Mutating a nanobody against a plasmid stabilization system protein

The target is a plasmid stabilization system protein from Myxococcota, or possibly one domain of it: MQLELTLRARAEAMEATAWYLEEGELELGLRFAKELKRTFERIVANPFAWTELGSGVRRALVRGFPYAVLYAVEAERIEVFAIMHQRRHPDQWKR

The starting binder is this nanobody, numbered sequentially rather than by an antibody scheme: DVQLVESGGGLVQPGGSLRLSCAASESLSSIKVVAWYRQGPGEQRELVAVISSQGVTLYADSVKGRFTISRDNAKNMVYLLMSNLRPEDTAVYYCNRLGRKPWGQGTQVTVSS

Co-folded model of the target and the binder:
């Protein structure tokens, strides 16, 4: 099963990574990028492991960081449509 | 709160070029990502180009190879250079921080023969 990011999700990942690189040390930014990749790998390994939030949306937490990966499983494909800071309003991804 | 103000829209012929400008009210260097969106008649607003503070860019497939996003931190400006314009590029264009409200007024681009 293939995992793909929407343009919005890719942009959000860029924003979060830039934040950690610029507000933290290089090591923190690299660690965030690595843990985000691991989160995608966990989703691919078991796409239905996380509880559905509604409307087919699932949320996987990025371990050690206040971010979540929002995704859906559609037609034998995993679509990641948001990488959200946990303090954002949960409906922001619907726009 | 950062304000982003769009300008540079206009009427162009198919195959033409146009550069849109996005002026930031605060230092652009503190803004991690700026994106251009567009909204055509009766359509939902769609993301077309993104640039990060690290200089990384992303483009929607529909504009790859034709649009170039850039930033000038010294002038607090983000630009969208649009080349080889097509009628389907007709839209109101907005610059924004990945959907954060409020949206600006936008700038109209019309591609018509």
């Amino acid at each position: 099963m293939q995992l793909e990011l929407t343009l919005r999700a890719r942009a959000e990942a860029m924003e979060a990574t830039a934040w950690y690189l610029e507000e933290g040390e290089l090591e923190l930014g690299l660690r965030f990028a690595k843990e985000l990749k691991r989160t995608f790998e966990r989703i691919v390994a078991n796409p239905f492991a996380w509880t559905e939030l509604g409307s087919g949306v699932r949320r996987a937490l990025v371990r050690g960081f206040p971010y979540a990966v929002l995704y859906a499983v559609e037609a034998e494909r995993i679509e990641v449509f948001a990488i959200m800071h946990q303090r954002r309003h949960p409906d922001q991804w619907k726009r | 709160d950062v304000q982003l103000v769009e300008s540079g829209g206009g009427l162009v012929q198919p195959g033409g070029s146009l550069r849109l400008s996005c002026a930031a009210s605060e230092s652009l260097s503190s803004i991690k990502v700026v994106a251009w969106y567009r909204q055509g008649p009766g359509e939902q607003r769609e993301l077309v180009a993104v640039i990060s503070s690290q200089g990384v860019t992303l483009y929607a497939d529909s504009v790859k190879g034709r649009f170039t996003i850039s930033r000038d931190n010294a002038k607090n400006m983000v630009y969208l250079l649009m080349s080889n314009l097509r009628p389907e590029d007709t839209a109101v264009y907005y610059c924004n921080r990945l959907g954060r409200k409020p949206w600006g007024q936008g700038t109209q681009v019309t591609v018509s023969s």

All structures and binding outcomes here are computed predictions, not measurements.

How should the K32Q+I51L+L98M variant rank against the starting design in predicted binding? Far below it. Binder K32, in CDR1, lies against target A18 and W19 and forms salt bridges with E22 and E23, which neutral glutamine cannot do. Binder L98, in CDR3, rests on target A11, E12 and E15, while I51, in CDR2, only grazes target M14. The variant has no reliable placement. Losing the charge is a plausible cause, but the three mutations cannot be separated.

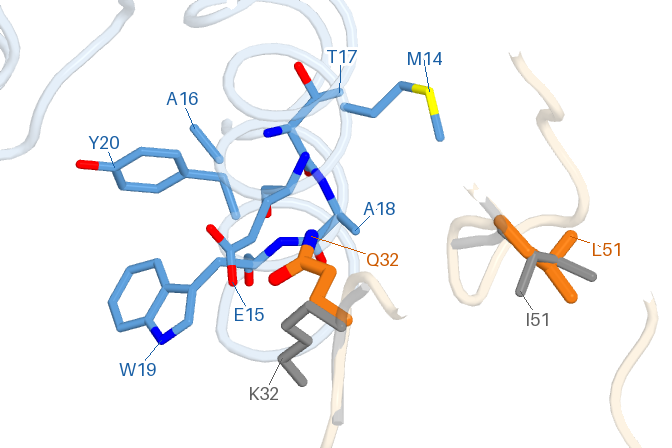
K32Q+I51L laid onto the earlier pose, with old side chains gray, new ones orange and target residues, including M14, A18 and W19, blue. Here and below, any dashes link polar atoms that lie close in one sampled model; the text goes by what most predictions agree on, which may be fewer bonds.

Where does S29R land relative to the best design so far, still the starting one? On par, by prediction. Serine and arginine alike only brush target E22 from this CDR1 position, so the added charge apparently finds no partner. The mutation is not kept.

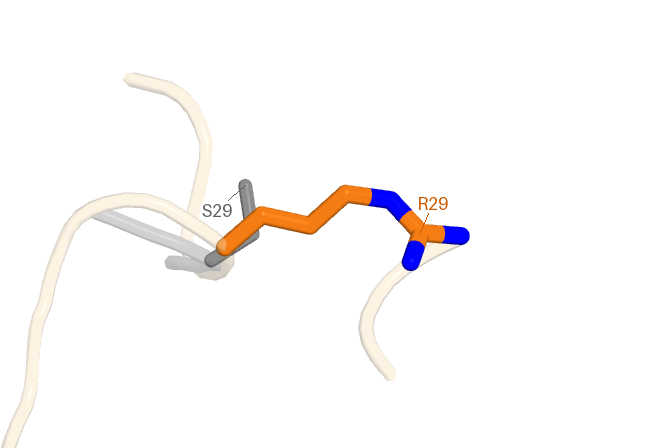
S29R, with no target residue near enough to draw.

Does S53K+Y59M+R100Q reduce how well the binder is expected to hold the target? Yes, greatly. In CDR2, S53 hydrogen bonds to target E22 and Y59 skims target L7. In CDR3, R100 forms a salt bridge with target E15 but sits near the target's positive R88. Two polar contacts are put at risk together, and without a dependable model of the complex neither can be singled out.

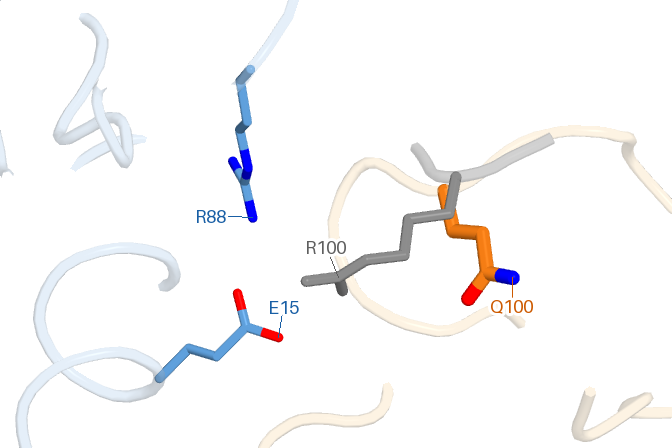
R100Q laid onto the earlier pose, with target E15 and R88.

Gain, loss or no change from V56K? A large predicted loss. This CDR2 valine sits against target M14, and with lysine the binder finds no convincing position. A long, charged side chain probably suits the nonpolar methionine much less than a compact hydrophobic one.

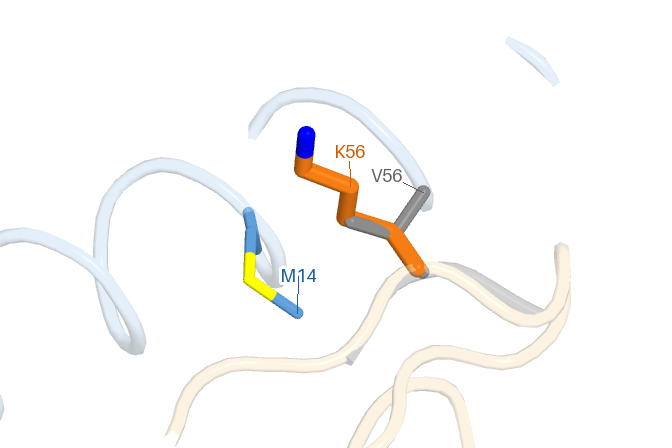
V56K laid onto the earlier pose, with target M14.

Is the predicted effect of S53N on affinity enhancing, neutral or detrimental? Detrimental. The binder's serine donates a hydrogen bond to target E22, whereas the variant's placement is uncertain. Asparagine can donate such bonds too, so its greater size or different geometry may be the difficulty.

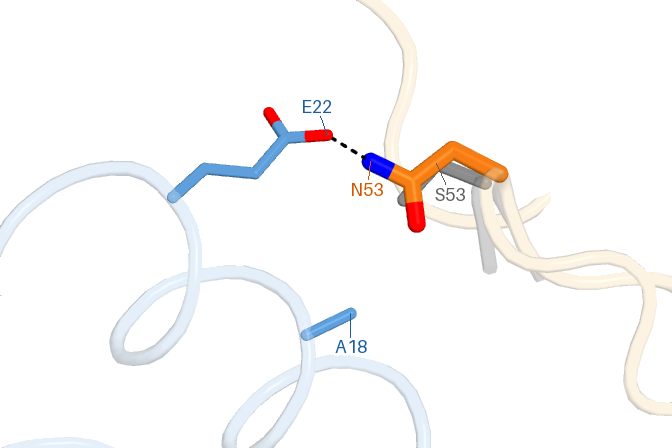
S53N, with target A18 and E22.

Is V33T+I51F+Y59S likely to strengthen binding? No, it is predicted to weaken it sharply. V33, in CDR1, leans on target E15, while binder I51 and Y59 hardly reach the target. No trustworthy pose emerges. Added polarity at 33 could matter, as could size changes at 51 and 59 that disturb the nanobody's own packing.

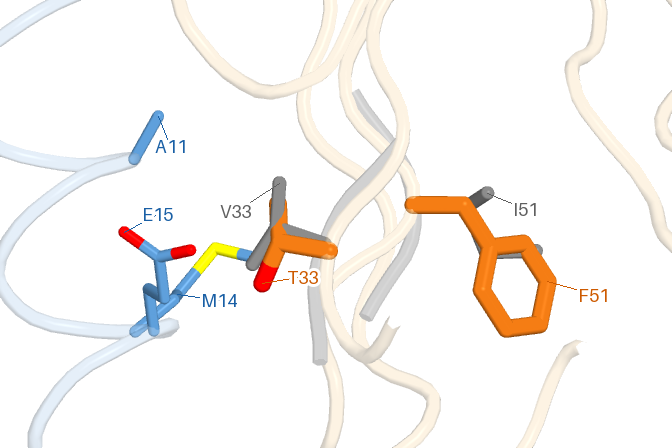
V33T+I51F laid onto the earlier pose, with target A11, M14 and E15.

How should S52E rank against the best design so far in predicted binding? Far below it. This CDR2 serine just reaches target M14, and the glutamate variant cannot be placed with confidence. So faint a contact does not explain the loss, though there may be too little room for a larger, charged group.

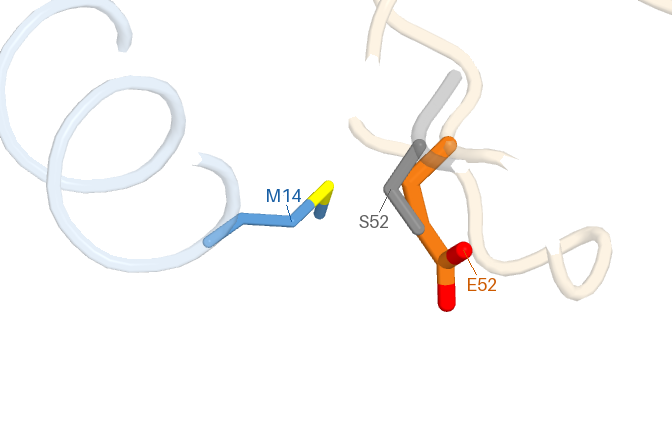
S52E, with target M14.

Where does K101D land relative to the best design so far? Above it, by prediction. The CDR3 lysine holds a positive charge close to target R95, and aspartate forms a salt bridge with that same arginine. Turning repulsion into attraction is the likely source of the gain. K101D is carried forward.

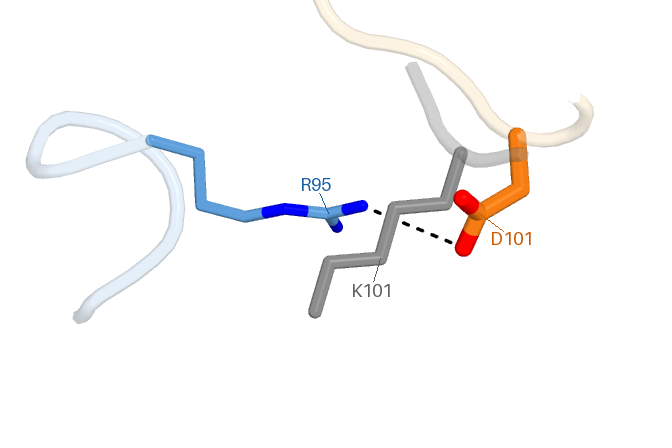
K101D, with target R95.

Does L58E loosen the binder's hold on the target? No, the modelled hold becomes firmer. The CDR2 leucine lies across target L7, R10, A11 and M14. Glutamate gives up L7 and A11, keeps M14 and forms a salt bridge with R10, while binder V33 also comes to rest on M14. The charge pair seems worth more than the lost hydrophobic contact. L58E joins K101D in the best design so far.

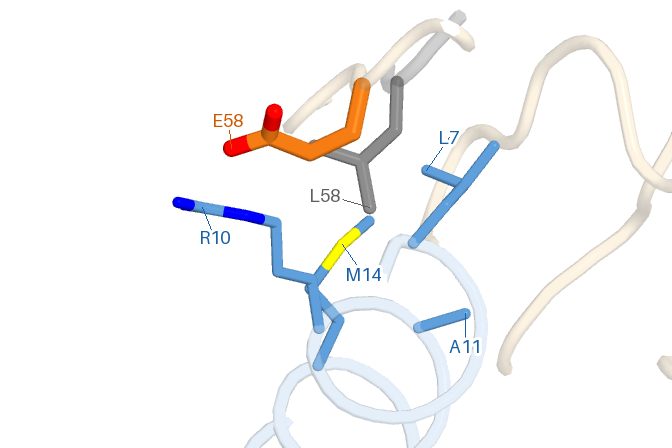
L58E, with target L7, R10, A11 and M14.

Gain, loss or no change from S52G+V56T+L98N? A large predicted loss. Binder S52 and V56 both now sit against target M14, and binder L98 covers target A11, E12 and E15. The mutations remove one side chain and make two hydrophobic ones polar, leaving no reliable pose. Poorer packing is a reasonable inference, with each mutation's share unknown.

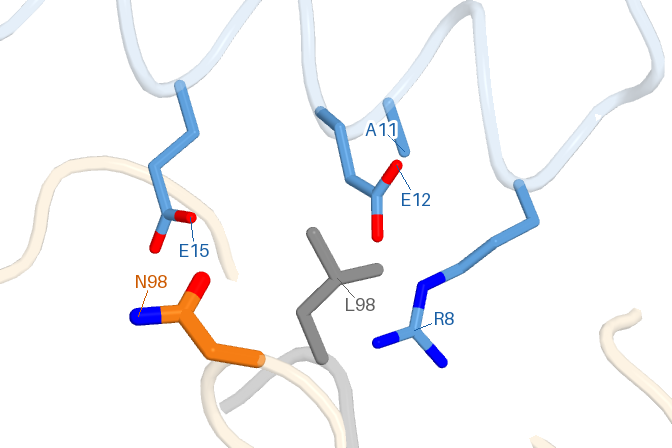
L98N laid onto the earlier pose, with target R8, A11, E12 and E15.

Is the computed effect of Y59F+G99N+R100S on affinity enhancing, neutral or detrimental? Enhancing. Where binder Y59 only skims target L7, F59 makes a backbone hydrogen bond to target R10. In CDR3, G99 has no steady partner, but N99 hydrogen bonds to target E12. S100 gives up the arginine's salt bridge with target E15 and makes no lasting contact, so that bridge is dispensable in this combination. The new hydrogen bonds may account for the gain, though this round isolates no mutation. All three are carried forward.

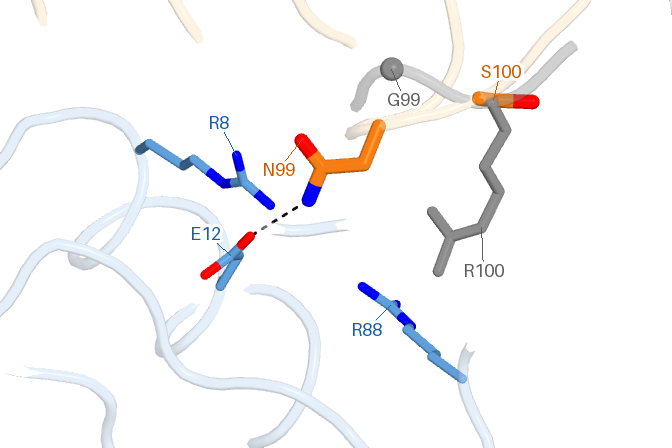
G99N+R100S, with the old binder laid onto the new pose near target R8, E12 and R88.

Is V50A+S52T+E58G likely to strengthen binding? No, the prediction is much weaker binding. All three original CDR2 residues press against target M14, with V50 also meeting target A11 and E58 pairing with target R10. The variant docks differently, with A50 and T52 on target L26 and G58 grazing target L26 and L30. Together the mutations appear to remove too much support for the original pose.

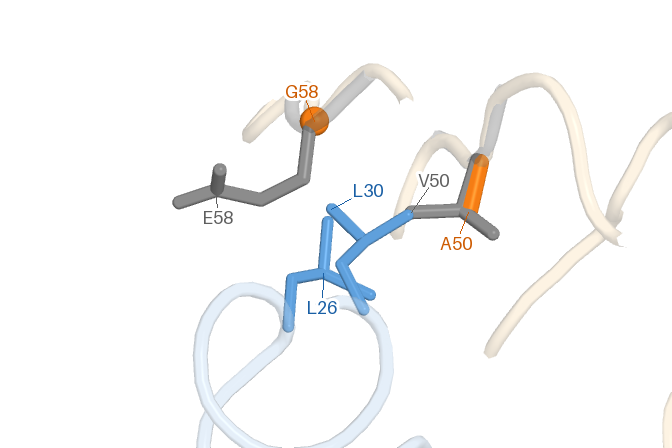
V50A+E58G, with the old binder laid onto the new pose near target L26 and L30.

How should S52T alone rank against the best design so far in predicted binding? Below it. Threonine still touches target M14, but binder V33 and V50 lose their contact with that methionine, and binder K32 no longer lies against target E15. The extra methyl group may keep its neighbors from settling closely.

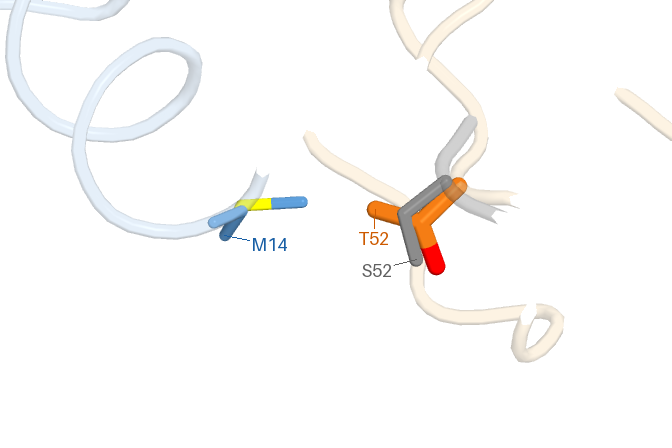
S52T, with target M14.

Where does E58K land relative to the best design so far? Far below it, by prediction. The salt bridge with target R10 and the contact with target M14 disappear. The binder shifts to another pose, where lysine hydrogen bonds to the backbone of target L21 and G24 and rests on L26. Repulsion from R10 probably disfavors the original arrangement, and the new contacts do not compensate.

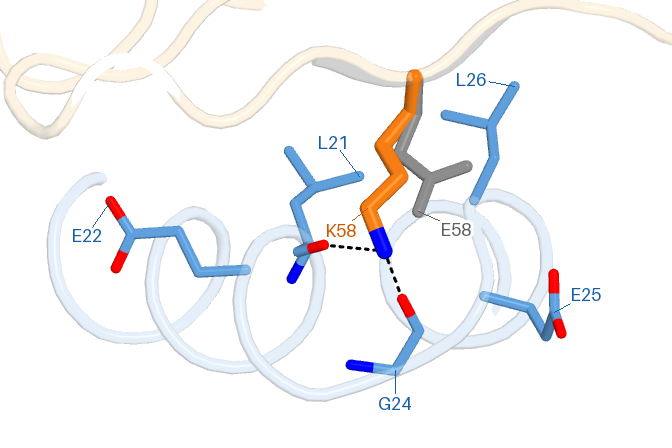
E58K, with the old binder laid onto the new pose near target L21, G24 and L26.

Does S52A+E58L+N99Y reduce the binder's expected hold on the target? Yes, severely. Alanine removes the hydroxyl beside target M14, the restored leucine cannot form a salt bridge with target R10, and bulky tyrosine replaces the asparagine bonded to target E12. The complex is too uncertain to interpret. The earlier gain from L58E suggests that reversing it contributes, without clearing the other two mutations.

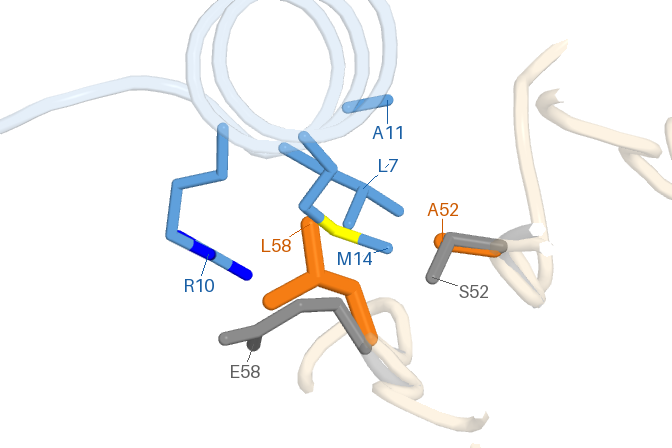
S52A+E58L laid onto the earlier pose, with target L7, R10, A11 and M14.

Gain, loss or no change from E58R? A large predicted loss. A positive side chain again replaces the glutamate paired with target R10, and this time no credible pose is found. The agreement with lysine supports charge repulsion as the cause.

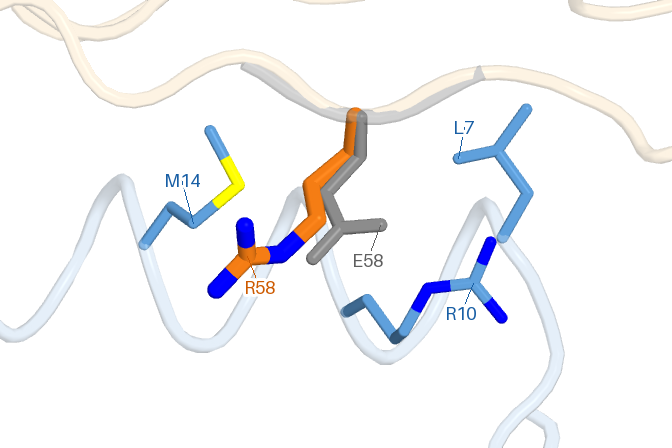
E58R laid onto the earlier pose, with target L7, R10 and M14.

Is the predicted effect of S53N+T57M+E58F on affinity enhancing, neutral or detrimental? Strongly detrimental. Binder S53 bonds to target E22, and S53N has already fared poorly alone. Phenylalanine cannot keep the salt bridge with target R10, while T57, in CDR2, has only a glancing contact with target M14. The variant has no settled placement, perhaps because two polar anchors are disturbed at once.

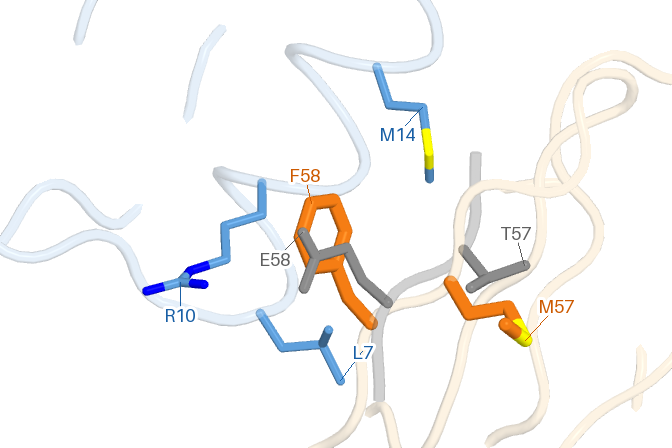
T57M+E58F, with target L7, R10 and M14.

Is E58Q likely to strengthen binding? No, it is predicted to weaken it. Glutamine still lies against target R10 and M14, but a hydrogen bond to R10 replaces the salt bridge. Because the two side chains have nearly the same shape, the comparison suggests that the negative charge itself matters.

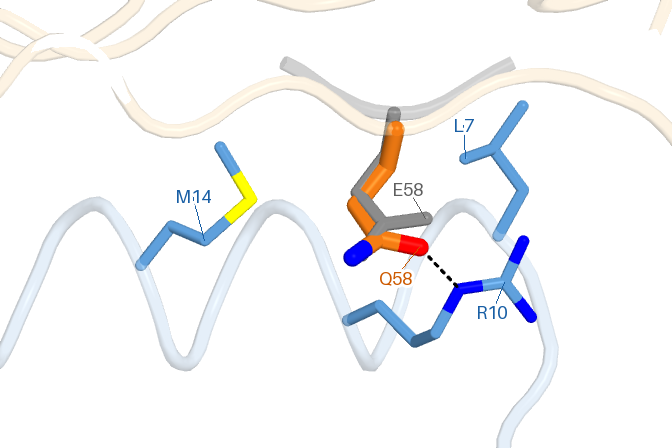
E58Q, with target L7, R10 and M14.

The best design overall carries L58E+Y59F+G99N+R100S+K101D, has a confidently modelled interface and is predicted to bind far better than the start: DVQLVESGGGLVQPGGSLRLSCAASESLSSIKVVAWYRQGPGEQRELVAVISSQGVTEFADSVKGRFTISRDNAKNMVYLLMSNLRPEDTAVYYCNRLNSDPWGQGTQVTVSS

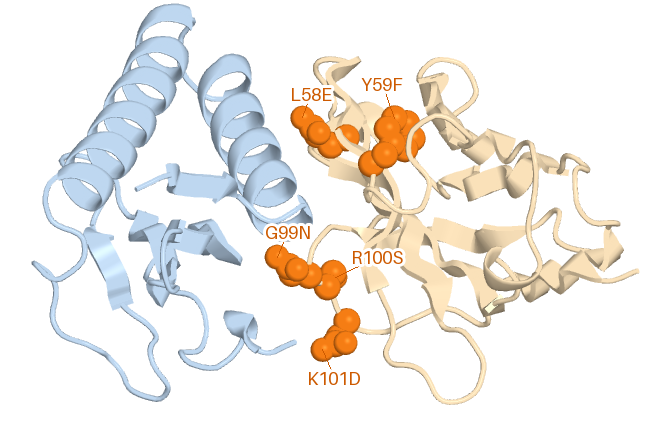
The whole final complex, with the target pale blue, the binder pale orange and the side chains that differ from the start as orange spheres.

The predictions favor a binder that matches the charges along this target's helical face and the nearby loop. The clearest preferences are for glutamate at binder position 58, facing target R10, and aspartate at 101, facing target R95. Binder K32 supplies a positive partner for target E22 and E23, though it is never mutated alone. Hydrogen bonds complete the polar pattern, from binder S53 and Q54 to target E22, from binder N99 to target E12, and through the backbone at binder F59 to target R10.

Among these polar contacts, the modelled interface relies on close packing. Binder V33, V50 and V56 gather around target M14, binder L98 covers target A11, E12 and E15, and framework L47 lies on target L7 and R8. The predictions favor keeping these side chains hydrophobic, with direct evidence only at 56, and keeping small serines at 52 and 53. They disfavor larger residues at those two serines, lysine at 56, and a neutral or, worse, positive side chain at 58.